Substitutions in an antibody Fv against a phosphopantetheine attachment site

Target, a phosphopantetheine attachment site sequence from Bacillaceae: MESTKHKILSLLSSEHSGVFPIEQIQEHLTLFEIGFDSVRYMEFIVLVEEMLNIEYPDNLLDIDSSMTVREIISTVLTVDV

Starting antibody Fv: VH: QVQLKESGPGLVAPSQSLSITCTVSGFSLTGYEINWVRQPPEKGLEWLGMIDDDGIKNYNSALKSRLSITKDNSKSQVFLKMNSLQTDDTARYYCAMAPPGLGLLYWGQGTLVTVSA VL: NIMMTQSPSSLAVSAGEKVTMSCKSSQSLLNLDYNKEFLAWYQQKPGQSPKLLIYWASTRFSGVPDRFTGSGSGTDFTLTINSVQTEDLAVYYCHQLNPPTTFGGGTKLEIK

Folding the sequences together gives this model.
């Protein structure tokens, strides 16, 4: 069974919304460091909503330069319940 | 529905050990941390320890020598063991769930443990 | 362990008034791996389990009314209730999130 964490990393990867292969997506990196901008971030959010069958909270939709992969994983885990 | 439920002995004699089971439903233990918190009657919250999604444990430093936290992912259960109980260990014992690095999202109702001769 | 100090220990206000309560830590709560202030606030109403209000110092948990606002950074943090409701009667706890984690002593809010 694939963990939610692994699914999120896959959605951030070049197979989906991202730029880099999943092996290069390390948790301490910022979304900007893995090639994200606001457009890719919104694509990622849509994919998360589809994967979890949920609506992502509006107050969490904005990307900023300090967002890390770690933060994103933990944030998705708050809505995956 | 996310649910956590603590099951414990209720009454324990001094110097004996406490065992409490936290049974979870509505989420997989994989990906989340389970924390144990206690609250003596009419007092504040005291964090006891936690077990993370990788099985790594962390304990309140003042209580570490008396605590053991383990889990069984296949049974959706987390276990708290506390040795050498005294009357001041009387408290309501909670388990609570958190994503890594985030606050305690969901709490059980807690189970009252009274330490009395 | 990181020491957490909450003040005041209790207060009483009338419904509709603004309430501010303080939480101070013995060291910075900024977590560099998350680039977030590792502080949460909980509400515990009489006879109930605690409920999460705020995480990462200022992010409201799902379903928490906007009258609850968390702010602060470093070692100084504040929970504000802009217009207190009668159902806000509770003890409020802050909680630093770096393991081993630590709760503050709580602030009891009473409604006159």
């Amino acid at each position: 069974m694939e963990s939610t964490k692994h699914k999120i990393l896959s959605l951030l990867s070049s197979e989906h919304s991202g730029v880099f292969p999943i092996e290069q997506i390390q948790e301490h990196l910022t979304l900007f460091e893995i090639g994200f901008d606001s457009v890719r971030y919104m694509e990622f959010i849509v994919l998360v909503e589809e994967m979890l069958n949920i609506e992502y909270p509006d107050n969490l939709l904005d990307i900023d330069s300090s967002m890390t992969v770690r933060e994103i994983i933990s944030t998705v885990l708050t809505v995956d319940v | 529905q996310v649910q956590l439920k603590e099951s414990g002995p209720g009454l324990v004699a001094p110097s004996q050990s406490l065992s409490i089971t936290c049974t979870v439903s509505g989420f997989s233990l994989t990906g989340y941390e389970i924390n144990w918190v206690r609250q003596p009657p009419e007092k504040g919250l005291e964090w006891l320890g936690m077990i993370d999604d990788d099985g790594i444990k962390n304990y309140n430093s003042a209580l570490k020598s008396r605590l053991s936290i383990t889990k069984d992912n296949s049974k959706s259960q987390v276990f708290l063991k506390m040795n050498s109980l005294q009357t001041d260990d009387t408290a309501r014992y909670y388990c609570a769930m958190a994503p890594p690095g985030l606050g305690l999202l969901y709490w059980g109702q807690g189970t009252l443990v009274t330490v009395s001769a | 362990n990181i020491m957490m100090t909450q003040s005041p220990s209790s207060l009483a206000v009338s419904a509709g008034e603004k309430v501010t309560m303080s939480c101070k830590s013995s060291q910075s709560l900024l977590n560099l791996d998350y680039n977030k202030e590792f502080l949460a606030w909980y509400q515990q109403k009489p006879g109930q389990s605690p409920k999460l209000l705020i995480y990462w110092a200022s992010t409201r948990f799902s379903g928490v009314p906007d009258r609850f606002t968390g702010s602060g950074s470093g070692t100084d943090f504040t929970l504000t209730i802009n217009s207190v409701q009668t159902e806000d009667l509770a003890v409020y706890y802050c909680h630093q999130l770096n393991p081993p984690t630590t709760f503050g002593g709580g602030t009891k809010l009473e409604i006159k």

The starting Fv sits against the target helix bearing Arg70, Glu71, Ser74, Leu77 and Thr78, and reaches Val81 just beyond it. Binder residues are marked heavy or light, and numbering is sequential along each chain. The template is the best design so far. All structures and binding effects here are computed predictions, not experimental findings.

1. Problem: Heavy Tyr32, in CDR-H1, hydrogen-bonds to the backbone of target Leu77 and rests against Leu77 and Val81. Light Asn35, in CDR-L1, grazes target Ser66. Imagine a variant with heavy Y32L and light N35S. How does its affinity compare?

Solution: Predicted affinity is lower than the template's. No reliable pose emerges, and the two substitutions cannot be judged separately.

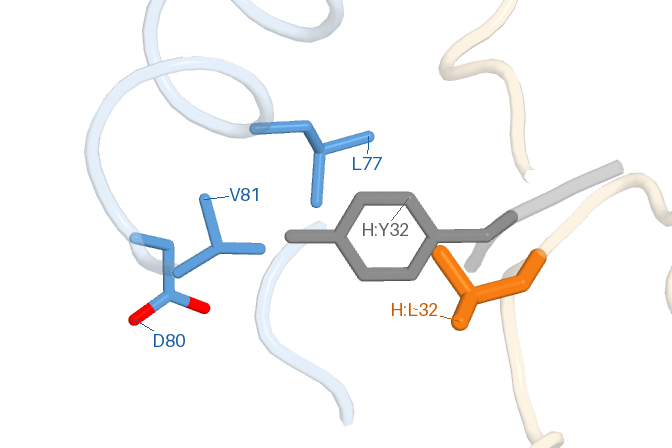
Heavy Y32L is overlaid on the template's pose near target Leu77, Asp80 and Val81, with the old side chain gray, the new one orange and the target's residues blue. Here and below, any dashes link polar atoms that lie close in one sampled model; the text follows the consensus of the predictions, so the two can differ.

2. Problem: Does heavy Y32V alone, replacing the same tyrosine against target Leu77 and Val81, tend to improve or spoil binding?

Solution: It tends to spoil predicted binding, and the pose is uncertain. Valine is hydrophobic, but probably lacks the reach and hydroxyl needed here.

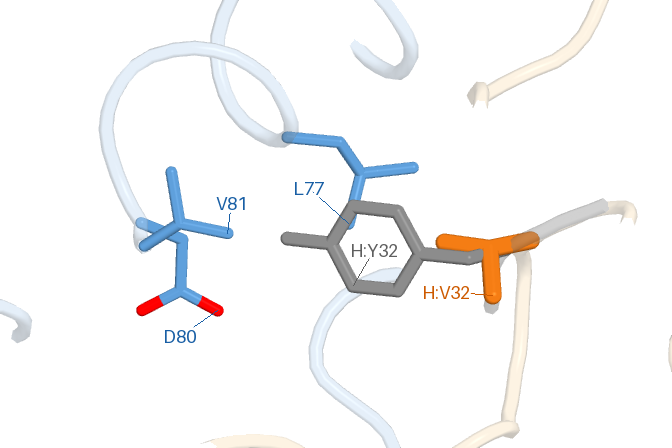
Heavy Y32V is overlaid on the template's pose near target Leu77, Asp80 and Val81.

3. Problem: Light Trp56, in CDR-L2, lies against target Glu71 and Ser74. If light W56H is the only difference from the template, does binding remain the same?

Solution: No, it is predicted to decrease. The variant has no dependable placement, but histidine's smaller, more polar ring plausibly covers the helix less well.

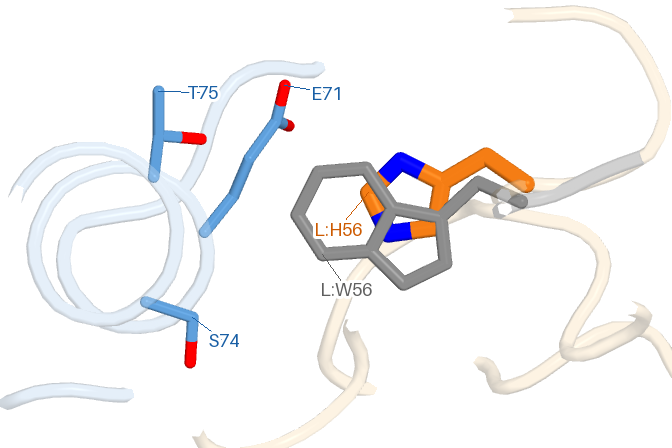
Light W56H is overlaid on the template's pose near target Glu71, Ser74 and Thr75.

4. Problem: Heavy Leu105, in CDR-H3, contacts target Thr78. What change in predicted affinity results from heavy L105Q?

Solution: Predicted affinity falls, leaving the geometry unresolved. A polar amide may be a poorer partner than leucine for the threonine's methyl group.

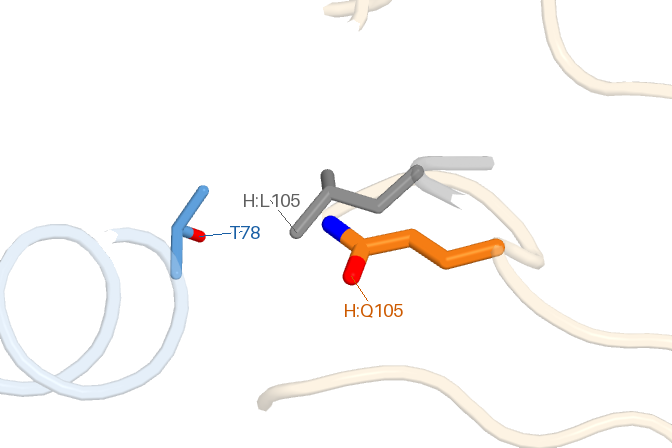
Heavy L105Q is shown beside target Thr78.

5. Problem: The backbone of heavy Pro100, in CDR-H3, hydrogen-bonds to target Ser74. What do you predict heavy P100L does to complex formation?

Solution: Complex formation is predicted to be disfavoured, with no settled pose. Proline restricts the backbone, so it may hold the loop in the shape that this bond requires.

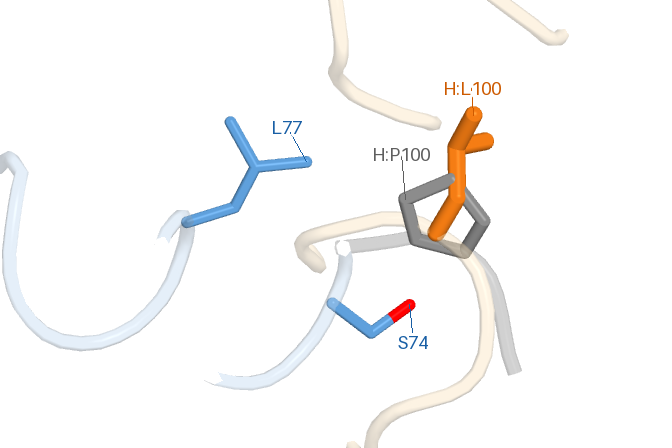
Heavy P100L is overlaid on the template's pose near target Ser74 and Leu77.

6. Problem: Heavy Leu102, in CDR-H3, sits against target Ser74 and Thr78. Imagine a variant differing only by heavy L102A. How does its affinity compare?

Solution: Predicted affinity is higher, and this variant becomes the template. Alanine only brushes those residues, while heavy Pro100 gains contact with target Leu77 and heavy Pro99 loses contact with target Ser74. Removing bulk may let the loop settle more comfortably along the helix.

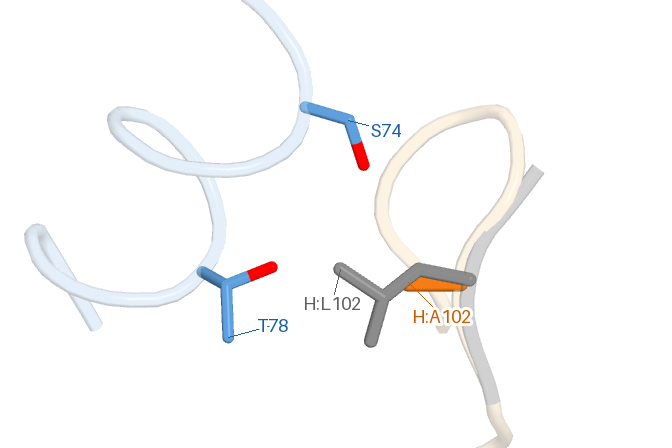
Heavy L102A is shown beside target Ser74 and Thr78.

7. Problem: Heavy Thr30, in CDR-H1, has no lasting contact with the target. Does heavy T30I tend to improve or spoil binding?

Solution: It tends to spoil predicted binding. With no trustworthy pose and no old interaction to lose, the contacts do not explain why.

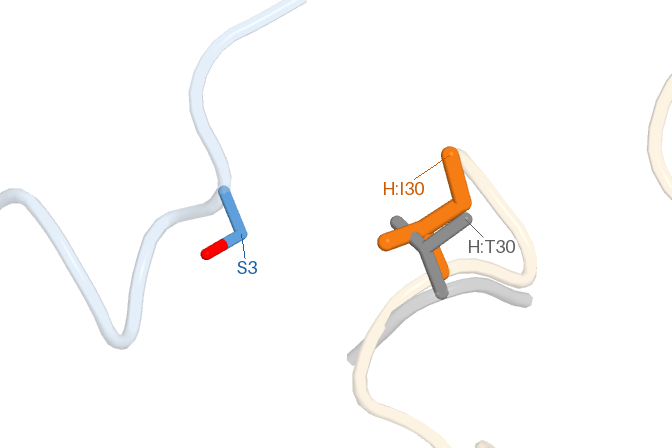
Heavy T30I is shown near target Ser3.

8. Problem: Like heavy Thr30, light Thr101 in CDR-L3 has no regular partner on the target. If heavy T30I and light T101S are the only differences, does binding remain the same?

Solution: No, it is predicted to decrease sharply, and the placement is unclear. The loss exceeds that in variant 7, suggesting that light T101S adds a cost in this template, though no contact accounts for it.

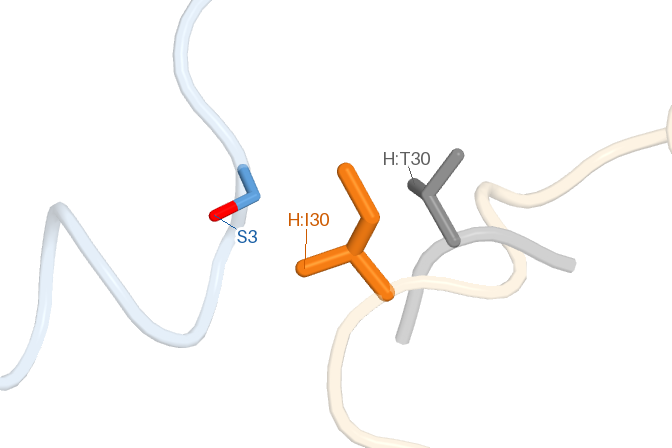
Heavy T30I, one of the two substitutions, is shown near target Ser3.

9. Problem: In CDR-L1, light Asp33 meets target Arg70 through a salt bridge, a backbone hydrogen bond and packing. Light Tyr34 leans on target Arg70 and Glu71. How does predicted affinity change with light D33Y and light Y34E?

Solution: Predicted affinity falls steeply, and no convincing pose remains. The pair removes a charge partner for target Arg70 and may put an acid beside target Glu71. Either could hurt, and this variant does not separate them.

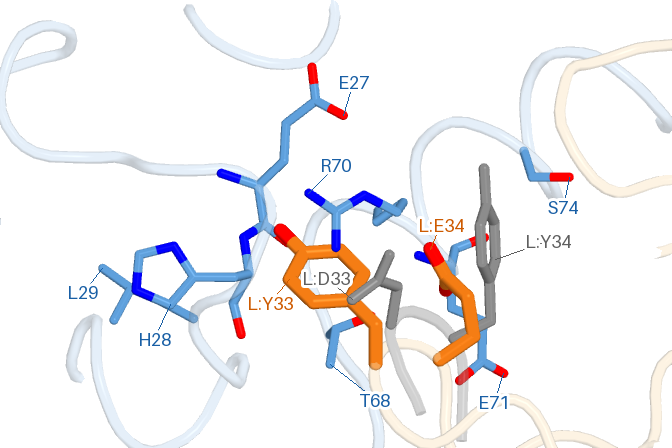
Light D33Y and Y34E are overlaid on the template's pose near target residues including Thr68, Arg70 and Glu71.

10. Problem: Heavy Asn58, in CDR-H2, makes no consistent contact, and light Tyr55, in the framework, skims target Thr78. What do you predict heavy N58D with light Y55N does to complex formation?

Solution: Complex formation is predicted to be disfavoured. The variant cannot be placed reliably, and such sparse original contacts offer no explanation.

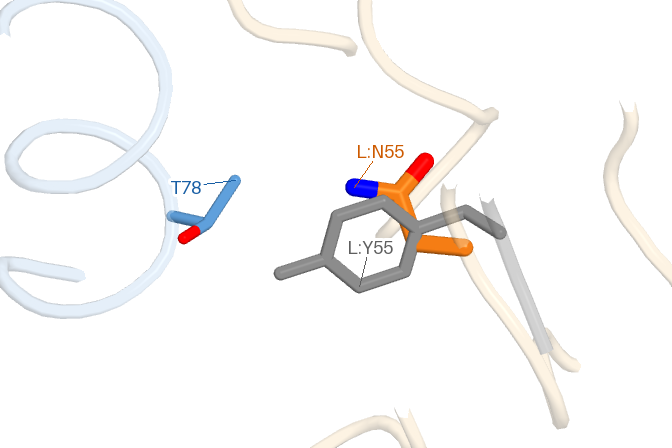
Light Y55N is shown near target Thr78.

11. Problem: Imagine instead heavy T30I with light Y55N, replacing the unengaged threonine and the tyrosine that skims target Thr78. How does affinity compare?

Solution: Predicted affinity is lower than the template's, with an uncertain pose. Heavy T30I is already unfavourable alone in this template, so the result says little about light Y55N.

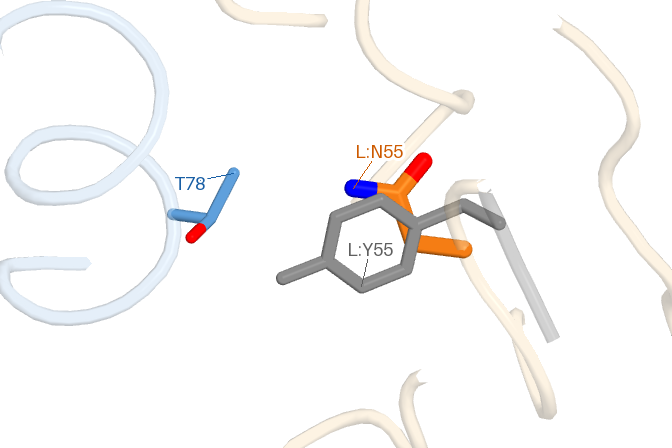
Light Y55N, one of the two substitutions, is shown near target Thr78.

12. Problem: Heavy Gly31, in CDR-H1, just reaches target Leu77, while heavy Asn58 has no stable contact. Does heavy G31D with heavy N58D tend to improve or spoil binding?

Solution: It greatly improves predicted binding, and both substitutions enter the template. Heavy Asp31 nestles against target Thr4, hydrogen-bonding to its side chain and backbone. Heavy Asp53 gains a salt bridge to target Lys5, and light Asn35 a hydrogen bond to the backbone of target Ser66, although heavy Pro100 loses target Leu77. Aspartate suits the exposed backbone NH groups at the start of a helix, where target Thr4 lies. Since heavy Asp58 remains unengaged, heavy G31D is the likelier contributor, but no variant isolates it.

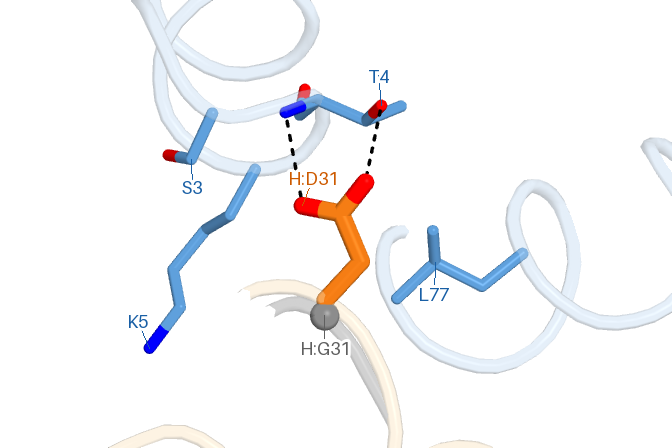
Heavy G31D is shown with target Ser3, Thr4, Lys5 and Leu77.

13. Problem: Light Tyr55 now rests against target Thr78. If light Y55N is the only difference, does binding remain the same?

Solution: No, it is predicted to increase, and the substitution is kept. The asparagine makes no lasting contact, but heavy Pro100 regains target Leu77. Less bulk near target Thr78 may help CDR-H3 seat itself. The losses in variants 10 and 11 could reflect their other substitutions or their earlier template.

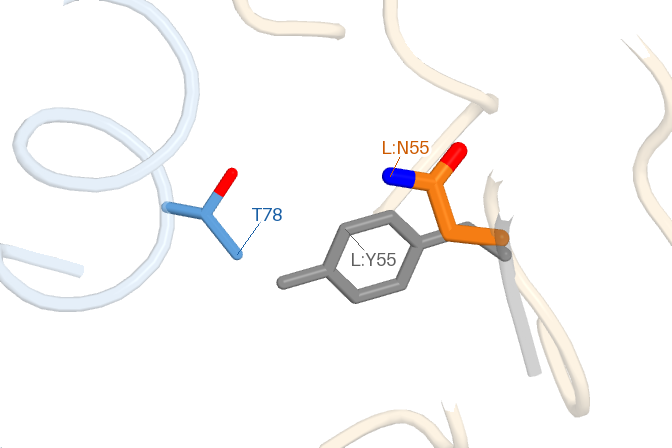
Light Y55N is shown beside target Thr78.

14. Problem: Heavy Tyr32 retains its hydrogen bond to target Leu77 and its packing against Leu77 and Val81. Heavy Pro99, in CDR-H3, lies against target Leu77 and Thr78. How does predicted affinity change with heavy Y32N and heavy P99R?

Solution: Predicted affinity falls a long way, with no credible pose. A short amide and a long, charged side chain probably suit this largely nonpolar patch less well than the two rings, though their individual effects are unknown.

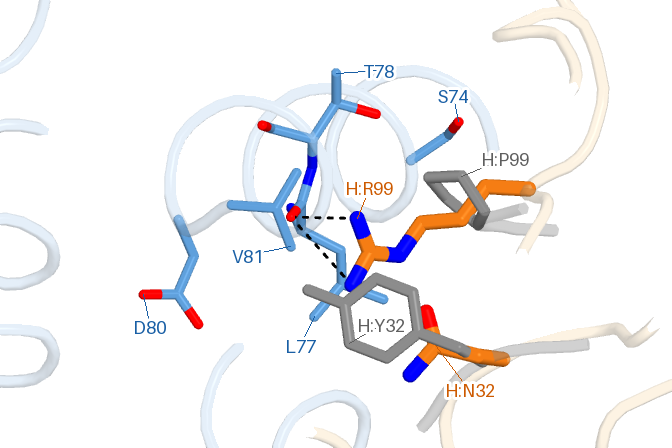
Heavy Y32N and P99R are shown with target Ser74, Leu77, Thr78, Asp80 and Val81.

15. Problem: In this template heavy Asp53, in CDR-H2, no longer holds a steady contact, while heavy Pro99 meets target Leu77 and Thr78. What do you predict heavy D53E with heavy P99N does to complex formation?

Solution: Complex formation is predicted to be strongly disfavoured. Heavy Glu53 only grazes target Lys5, and heavy Asn99 hydrogen-bonds to target Thr78. Light Trp56 and light Phe61 pick up target Thr78 and Val81, respectively, but heavy Val2, Pro100 and Leu105 lose target Val81, Leu77 and Thr78, in that order. The new bond apparently cannot repay the disturbed packing, although neither substitution is tested alone.

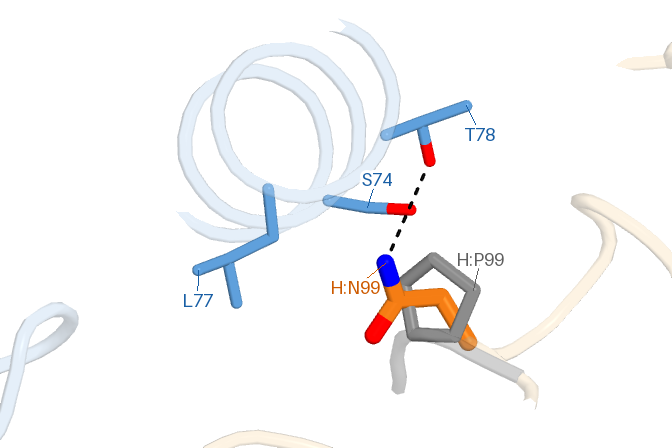
Heavy P99N is shown with target Ser74, Leu77 and Thr78.

16. Problem: Heavy Thr30 now brushes target Ser3, and light Thr101 still lacks a partner. Imagine this template with heavy T30I and light T101S. How does its affinity compare?

Solution: Predicted affinity is higher, and both are carried forward. Heavy Ile30 packs against target Met1, a natural hydrophobic partner, while light Ser101 stays unengaged. The same pair fares badly in variant 8, so the intervening substitutions may have brought CDR-H1 within reach of the target's N-terminus. The gain belongs to the pair.

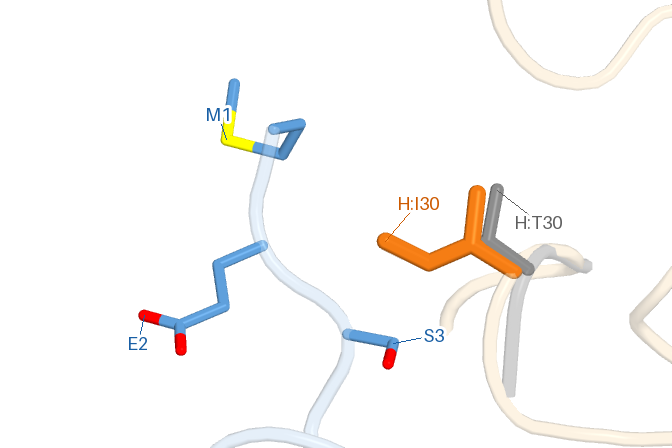
Heavy T30I is shown with target Met1, Glu2 and Ser3.

17. Problem: Heavy Asp31 hydrogen-bonds to the side chain and backbone of target Thr4, and lies against target Thr4 and Leu77. Does heavy D31Y tend to improve or spoil binding?

Solution: It badly spoils predicted binding, so the template stands. Tyrosine contacts target Ser3 and Thr4 and keeps a bond to the Thr4 backbone, but not to its side chain. Packing on target Leu77 is lost both here and at heavy Pro100, though light Asn35 gains a hydrogen bond to target Ser66. A compact carboxylate probably fits the start of this helix better than a bulky ring.

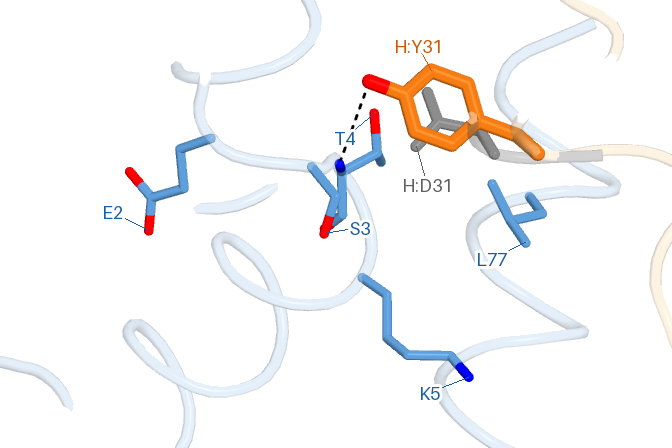
Heavy D31Y is shown with target Glu2, Ser3, Thr4, Lys5 and Leu77.

The best design overall is variant 16, predicted to bind far better than the starting Fv. It carries heavy T30I, G31D, N58D and L102A, with light Y55N and T101S.

Final sequence: VH: QVQLKESGPGLVAPSQSLSITCTVSGFSLIDYEINWVRQPPEKGLEWLGMIDDDGIKDYNSALKSRLSITKDNSKSQVFLKMNSLQTDDTARYYCAMAPPGAGLLYWGQGTLVTVSA VL: NIMMTQSPSSLAVSAGEKVTMSCKSSQSLLNLDYNKEFLAWYQQKPGQSPKLLINWASTRFSGVPDRFTGSGSGTDFTLTINSVQTEDLAVYYCHQLNPPSTFGGGTKLEIK

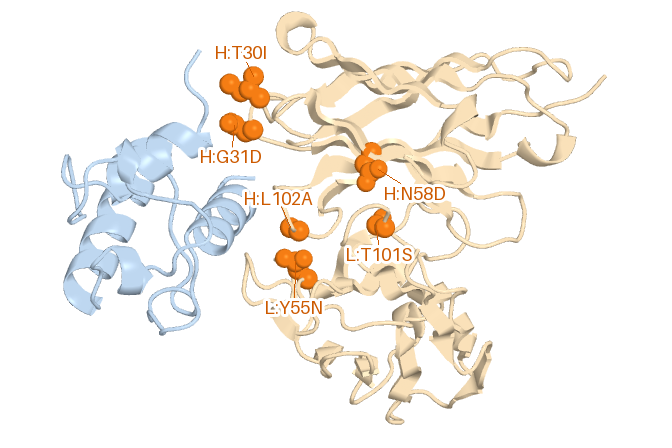
The whole final complex is shown with the target pale blue, the binder pale orange and the side chains that differ from the start as orange spheres.

The predictions favour a binder that covers target Leu77, Thr78 and Val81 with rings and nonpolar side chains: tyrosine at heavy 32, prolines at heavy 99 and 100, and leucine at heavy 105. Around target Arg70 and Glu71, they favour keeping the complementary charges of light Asp33 and Lys36, alongside aromatic light Tyr34 and Trp56. At the target's N-terminus they favour aspartate at heavy 31 and, in the later template, isoleucine at heavy 30, which is favourable there in company with light Ser101.

Smaller side chains are preferred at heavy 102 and light 55, both near target Thr78. The predictions argue against shrinking heavy Tyr32 or light Trp56, making the CDR-H3 packing residues polar, or putting a large ring at heavy 31. They also suggest that a substitution rejected in one template can be worth revisiting once its neighbours change.